Biochemist: The target is large ribosomal subunit protein bL12 from Nostoc sp., with this sequence: SAATDQILDQLKSLSLLEAAELVKQIEEAFGVSAAAPAGGMMMMAAPGAAAAAEPVEEQTEFDVVLESVPADKKIAVLKIVREITGLGLKEAKDLVEAAPKAVKEAIAKDAAEDAKKRIEEAGGKVTVK

The starting antibody Fv is: VH: QVQLQESGPGLVKPSQTLSLTCSFSGFSSPTDDRDFGWIRQPSGKGLEWLAHIDDDDDTKYNPSLKSRLTISKDTSKNQVSLKITSVTAADTAVYFCARIPYKVLIVLSWGQGTLVTVSS VL: DIQMTQSTSSLSASVGDRVTITCRASQSISDFLNWYQQKPGKAVKLLIYWAKNLYSGVPSRFSGSGSGTDYTLTISSLQQEDFATYFCQQSDDLPLTFGQGTKLEIK

A model of the two together, with the target as the first chain:
Amino acid sequence: SAATDQILDQLKSLSLLEAAELVKQIEEAFGVSAAAPAGGMMMMAAPGAAAAAEPVEEQTEFDVVLESVPADKKIAVLKIVREITGLGLKEAKDLVEAAPKAVKEAIAKDAAEDAKKRIEEAGGKVTVK
Amino acid sequence: QVQLQESGPGLVKPSQTLSLTCSFSGFSSPTDDRDFGWIRQPSGKGLEWLAHIDDDDDTKYNPSLKSRLTISKDTSKNQVSLKITSVTAADTAVYFCARIPYKVLIVLSWGQGTLVTVSS
Amino acid sequence: DIQMTQSTSSLSASVGDRVTITCRASQSISDFLNWYQQKPGKAVKLLIYWAKNLYSGVPSRFSGSGSGTDYTLTISSLQQEDFATYFCQQSDDLPLTFGQGTKLEIK
Repeated sequence: SAATDQILDQLKSLSLLEAAELVKQIEEAFGVSAAAPAGGMMMMAAPGAAAAAEPVEEQTEFDVVLESVPADKKIAVLKIVREITGLGLKEAKDLVEAAPKAVKEAIAKDAAEDAKKRIEEAGGKVTVK
Repeated sequence: QVQLQESGPGLVKPSQTLSLTCSFSGFSSPTDDRDFGWIRQPSGKGLEWLAHIDDDDDTKYNPSLKSRLTISKDTSKNQVSLKITSVTAADTAVYFCARIPYKVLIVLSWGQGTLVTVSS
Repeated sequence: DIQMTQSTSSLSASVGDRVTITCRASQSISDFLNWYQQKPGKAVKLLIYWAKNLYSGVPSRFSGSGSGTDYTLTISSLQQEDFATYFCQQSDDLPLTFGQGTKLEIK
């Protein structure tokens, strides 16, 4: 409808943090969880009936942690870490040798999964959390 | 396993241009960088790094020989080449092709080397 | 340029000996020090990278140590196949530079 189209346009101008805040505000105003489990709450219950639902917050920022590197893979992993982080050779070497250590912090999910994929292809063990 | 094989003229006369070719094979991943260099060893002497070419064809040269050196790479033929102009007896050495990832500058793989003698 | 010095040009030893080979850099190279083994008629092999990391397929009797300007390659129990020339190389800065080599010979 015209009303929903206008709201959508305004939502497009929001930062990711502002959108997350707005979701919380909507949940408070309507007493519902907008981030309900997959396939759940597709139907809004009556406002009063949904008041007890706890909001489920979708994580938007992720850390990429290098857990370990086999000795024979350190050169390959260091090369990828330098590409991902922009670190100089010495700083990247220190990071790889200090594992477990965060390679990136507070980044988007798709960037974190891409970094994980690239590091794992080089032989490192990676956790996204 | 990355394999490197040098090919060269064996004998070159002074003032001529020395041309070397290295055939490479055995890269197991298309994402492995094709970073190569040339290193030489005069008889009974130490090793001297000459040149490097990275995956993007950016080149680096030993400053002591820079004006005489040209490194190039032809990935369609799996070859790395080195030219040294205006050779003298001081250029007599065993020449090695090498895999040297630019981001770490460690020589991971060496060819067996090819002897080049500069003699009239 | 960073100069790499191996003060011992040749060393005699017997099978089973513990052998140390030293390498000195003209300035601190922050552990960017690699060791190679060269035998006649064979491709040169990487043994140790970044001062102390054993490369894939290298026997555990090889080890590296040192920091700053002074580095050491150790062979804990020398084997017949270990008689070769050993080179250090710095990867801290271009141009890449090598020590002059230490030839390990049968006593």

Structural biologist: Every structure and outcome here is computed, and none comes from measurement.

Biochemist: Numbering sequentially along each chain, what does heavy-chain valine 104 to aspartate do?

Structural biologist: Val104, in CDR-H3, rests against the target's Ile75. Predicted binding is weaker with aspartate, and the mutant has no reliable placement on the target. A charge is probably costly beside this nonpolar side chain, so valine stays.

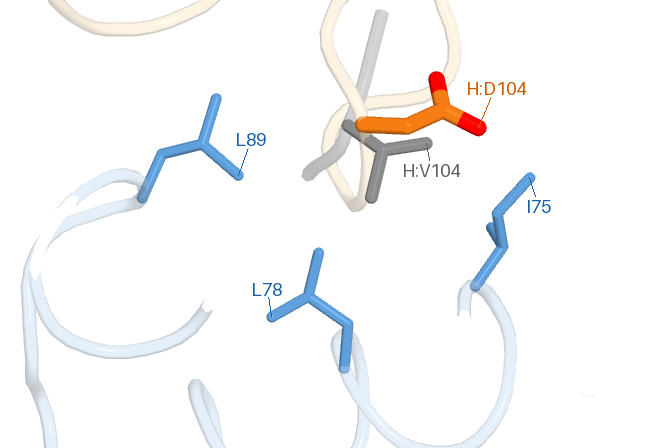
Heavy-chain valine 104 to aspartate, with the old side chain gray, the new one orange, and target Ile75, Leu78 and Leu89 blue. The close-ups each come from a single predicted structure, whose polar contacts are dashed; only those that persist from model to model count as bonds in the text.

Biochemist: What about light-chain tyrosine 49 to isoleucine?

Structural biologist: This framework tyrosine hydrogen bonds to the backbone of target Ala71 and lies against Lys74 and Ile75. The mutation is computed to be unfavorable, and the binding geometry becomes uncertain. Isoleucine has neither the ring nor the hydroxyl, so it presumably cannot replace those contacts.

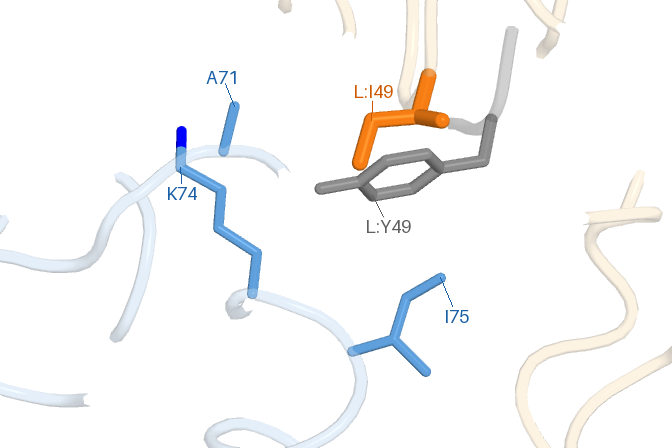
Light-chain tyrosine 49 to isoleucine, beside target Ala71, Lys74 and Ile75.

Biochemist: And heavy-chain valine 104 to alanine?

Structural biologist: Trimming the valine that leans on target Ile75 gives a slight predicted gain, making this the current lead. Alanine only grazes target Ile75, Leu78 and Leu89, while light-chain Trp50 picks up contact with target Glu97. A small, uncharged residue may let the surrounding interface settle more comfortably.

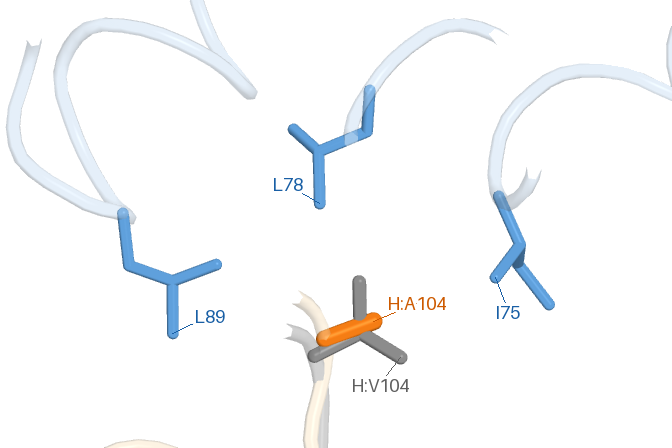
Heavy-chain valine 104 to alanine, with target Ile75, Leu78 and Leu89.

Biochemist: How does light-chain tryptophan 50 to isoleucine fare?

Structural biologist: Trp50, in CDR-L2, contacts target Lys74, Leu78, Lys93 and Glu97. The modelled interaction gets much weaker, and no dependable arrangement of the complex emerges. The broad ring probably covers the leucine and the carbon portions of the charged side chains in a way isoleucine cannot.

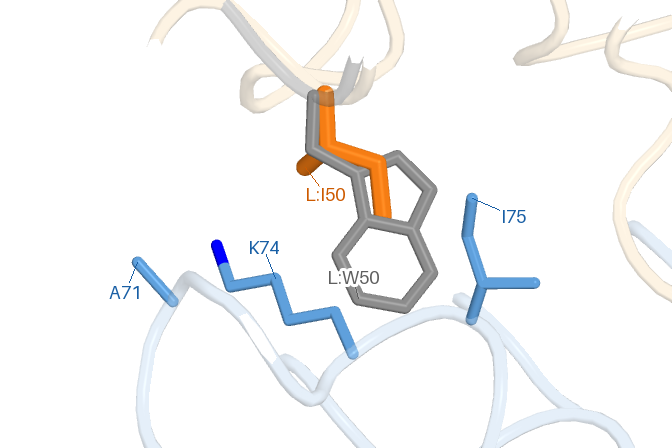
Light-chain tryptophan 50 to isoleucine, with the old binder overlaid on the new pose near target Ala71, Lys74 and Ile75.

Biochemist: What happens with light-chain serine 91 to alanine?

Structural biologist: Ser91, in CDR-L3, just brushes target Leu89. Predicted affinity is essentially unchanged, and serine is kept. Alanine's contact is equally marginal. Elsewhere, the shifts include a salt bridge gained between heavy-chain Lys103 and target Glu83 and one lost between heavy-chain Asp33 and target Lys79, which may offset each other.

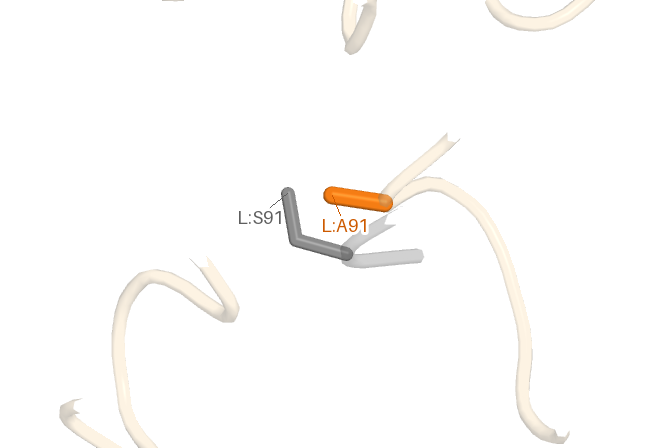
A close-up of light-chain serine 91 to alanine, with no target residue near enough to draw.

Biochemist: And heavy-chain lysine 103 to tyrosine?

Structural biologist: In the current lead, this CDR-H3 lysine lies against target Lys79 and Arg82, and its backbone hydrogen bonds to Arg82. Predicted affinity increases greatly, so the mutant becomes the current lead. Tyrosine keeps the backbone bond and presses against target Ile75 and Lys79, while light-chain Ser30 gains a hydrogen bond to target Lys90. The likely benefit is swapping a positive charge among positive neighbors for a ring that covers nonpolar surface.

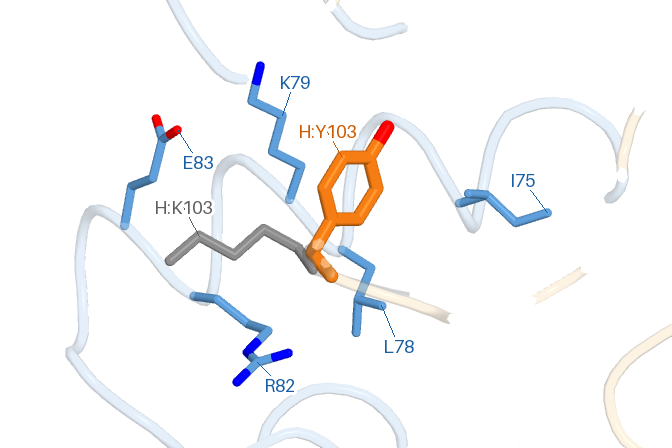
Heavy-chain lysine 103 to tyrosine, among target Ile75, Leu78, Lys79, Arg82 and Glu83.

Biochemist: What about two heavy-chain mutations together, aspartate 33 to glutamine and tyrosine 103 to glutamine?

Structural biologist: Asp33, in CDR-H1, forms a salt bridge with target Lys79, and Tyr103 covers target Ile75 and Lys79. The pair brings a predicted loss. Gln33 touches and hydrogen bonds to Lys79; Gln103 keeps the Lys79 contact and the backbone bond but loses Ile75. Giving up the salt bridge, the ring or both could be responsible.

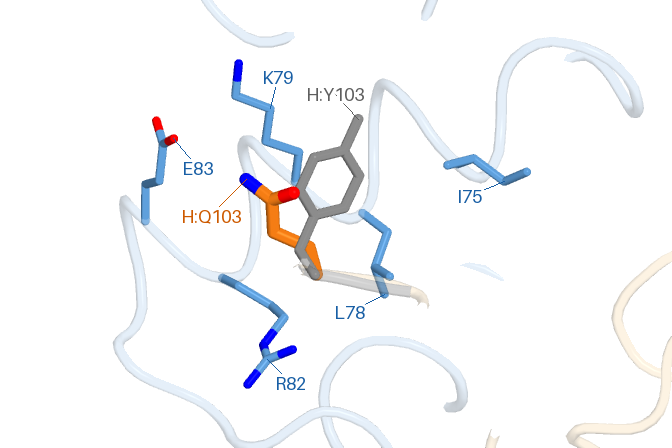
Heavy-chain tyrosine 103 to glutamine, with target Ile75, Leu78, Lys79, Arg82 and Glu83.

Biochemist: How about heavy-chain alanine 104 to threonine with light-chain phenylalanine 32 to leucine?

Structural biologist: Ala104 skims target Ile75, Leu78 and Leu89, while Phe32, in CDR-L1, sits against target Leu89, Lys90 and Lys93. Predicted binding stays about level, and the current lead stands. Threonine touches as lightly as alanine, and leucine retains Leu89 and Lys93 but not Lys90. Both mutations may be tolerated, though opposing effects could also cancel.

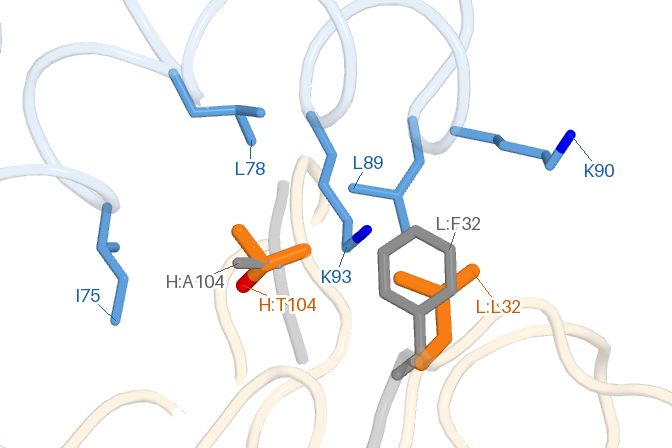
Light-chain phenylalanine 32 to leucine and heavy-chain alanine 104 to threonine, with target Ile75, Leu78, Leu89, Lys90 and Lys93.

Biochemist: What does light-chain phenylalanine 32 to tyrosine do?

Structural biologist: It adds a hydroxyl to the ring that meets target Leu89, Lys90 and Lys93. Predicted affinity decreases. Yet tyrosine keeps those contacts and adds hydrogen bonds to the backbone of Leu89 and Lys90, although light-chain Ser30 loses its bond to Lys90. The contacts do not readily explain the result; perhaps stripping water from the hydroxyl costs more than its bonds return.

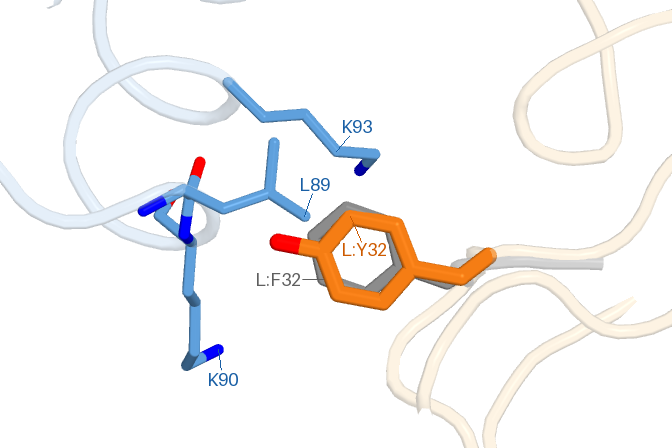
Light-chain phenylalanine 32 to tyrosine, beside target Leu89, Lys90 and Lys93.

Biochemist: And heavy-chain aspartate 33 to glutamine with heavy-chain tyrosine 103 to glutamate?

Structural biologist: These replace the salt bridge partner of target Lys79 and the ring over target Ile75 and Lys79. The modelled interaction gets weaker. Gln33 again hydrogen bonds to Lys79, while Glu103 keeps the backbone bond, misses Ile75 and sits near the target's negative Glu83. Repulsion may add to the lost packing, but the two mutations cannot be separated.

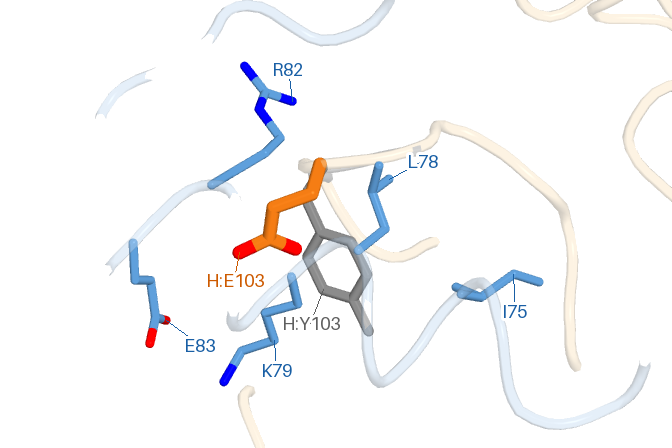
Heavy-chain tyrosine 103 to glutamate, among target Ile75, Leu78, Lys79, Arg82 and Glu83.

Biochemist: What comes of heavy-chain tyrosine 103 to tryptophan plus heavy-chain isoleucine 106 to methionine?

Structural biologist: Both CDR-H3 residues touch target Ile75, and Tyr103 also meets Lys79 and Arg82. The predicted loss is large. Tryptophan lies against target Leu78 and Lys79, keeps the Arg82 bond and hydrogen bonds to the Ile75 backbone, while methionine still reaches Ile75. Those contacts leave the loss unexplained, though the larger ring could strain the fit, or flexible methionine could be costly to hold still.

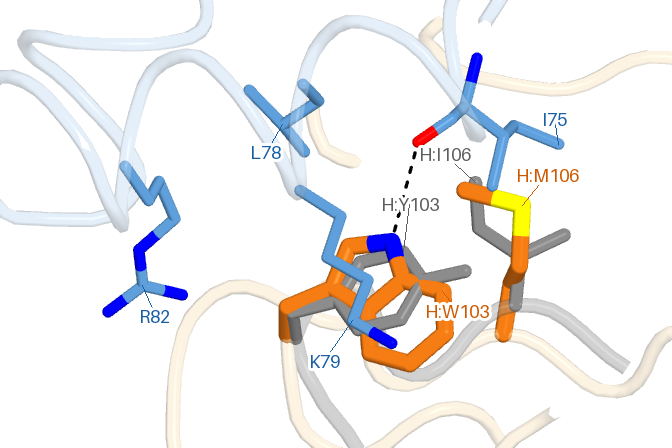
Heavy-chain tyrosine 103 to tryptophan and isoleucine 106 to methionine, with target Ile75, Leu78, Lys79 and Arg82.

Biochemist: What about light-chain tryptophan 50 to leucine?

Structural biologist: Trp50 still spans target Lys74, Leu78, Lys93 and Glu97. Leucine is computed to be strongly unfavorable, and the mutant cannot be positioned with any certainty. As with isoleucine, being nonpolar seems insufficient without tryptophan's wide, flat surface.

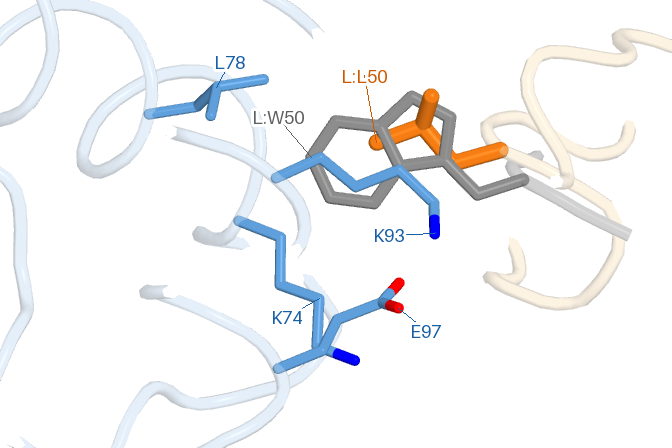
Light-chain tryptophan 50 to leucine, with target Lys74, Leu78, Lys93 and Glu97.

Biochemist: And light-chain asparagine 53 to histidine?

Structural biologist: Asn53, in CDR-L2, hydrogen bonds to target Lys74 and Glu97. The modelled interaction hardly changes, so asparagine remains. Histidine preserves the bond to Glu97 and rests against Lys74 instead of bonding to it, apparently an even trade.

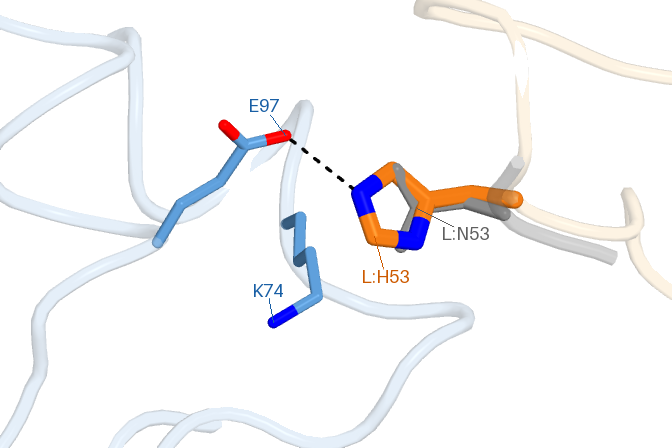
Light-chain asparagine 53 to histidine, beside target Lys74 and Glu97.

Biochemist: How does heavy-chain tyrosine 103 to phenylalanine fare with light-chain phenylalanine 32 to leucine?

Structural biologist: Tyr103 covers target Ile75 and Lys79, and Phe32 meets target Leu89, Lys90 and Lys93. Predicted binding is stronger, and both mutations enter the current lead. Phe103 keeps tyrosine's contacts, including the backbone bond to Arg82, and adds target Leu78; Leu32 touches the same residues as its predecessor. Light-chain Ser30 loses its bond to target Lys90, which suggests that bond is dispensable. A ring without a hydroxyl may suit the nonpolar patch better, but neither mutation appears alone, so neither can take the credit.

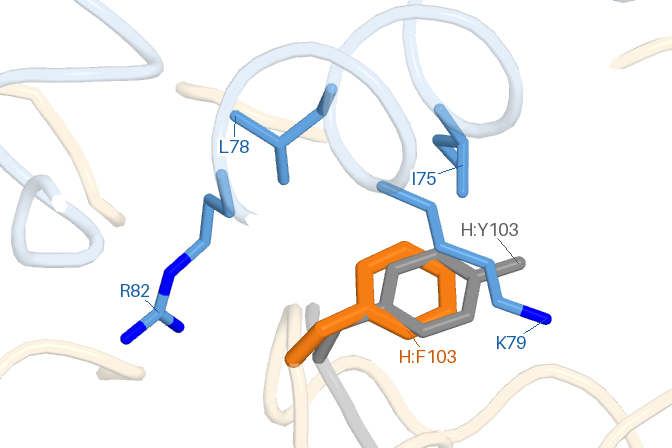
Heavy-chain tyrosine 103 to phenylalanine, with target Ile75, Leu78, Lys79 and Arg82.

Biochemist: Which design is best overall?

Structural biologist: The one combining heavy-chain lysine 103 to phenylalanine, heavy-chain valine 104 to alanine and light-chain phenylalanine 32 to leucine. Its predicted binding is far stronger than the starting design's, and its interface is modelled with confidence. Its sequence is: VH: QVQLQESGPGLVKPSQTLSLTCSFSGFSSPTDDRDFGWIRQPSGKGLEWLAHIDDDDDTKYNPSLKSRLTISKDTSKNQVSLKITSVTAADTAVYFCARIPYFALIVLSWGQGTLVTVSS VL: DIQMTQSTSSLSASVGDRVTITCRASQSISDLLNWYQQKPGKAVKLLIYWAKNLYSGVPSRFSGSGSGTDYTLTISSLQQEDFATYFCQQSDDLPLTFGQGTKLEIK

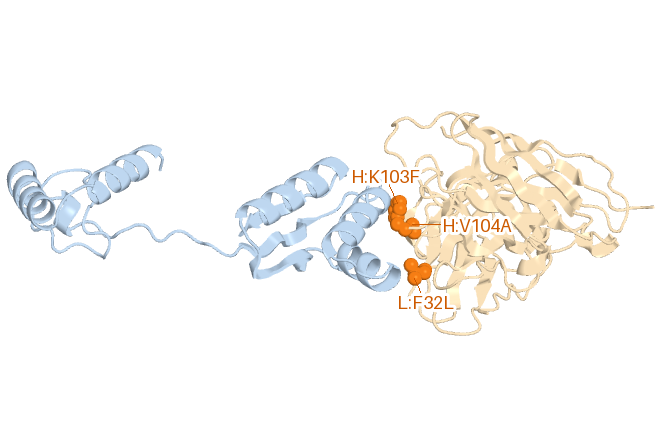
The whole final complex, with the target pale blue, the binder pale orange and the side chains that differ from the start as orange spheres.

Biochemist: So what does this target want from a binder?

Structural biologist: The predictions favor nonpolar cover for a largely helical surface, where target Ile75, Leu78 and Leu89 lie among lysines. On the heavy-chain side, they favor phenylalanine or tyrosine at 103, with its backbone bonded to target Arg82, and a small, uncharged residue at 104. The best design also retains Ile106 against target Ile75 and Asp33 paired with target Lys79, though their individual worth is unresolved.

On the light-chain side, they favor keeping the aromatics Tyr49 and especially Trp50, with leucine or phenylalanine at 32 and a hydrogen bond partner for target Glu97, asparagine or histidine, at 53.

They argue against aspartate at heavy-chain 104, tyrosine at light-chain 32, and branched aliphatic replacements for light-chain 49 or 50. Glutamine, glutamate and tryptophan at heavy-chain 103 also look unpromising, although each appears only alongside another mutation. Here, extra hydrogen bonds do not ensure a predicted gain, and well-fitted nonpolar contact seems the better guide.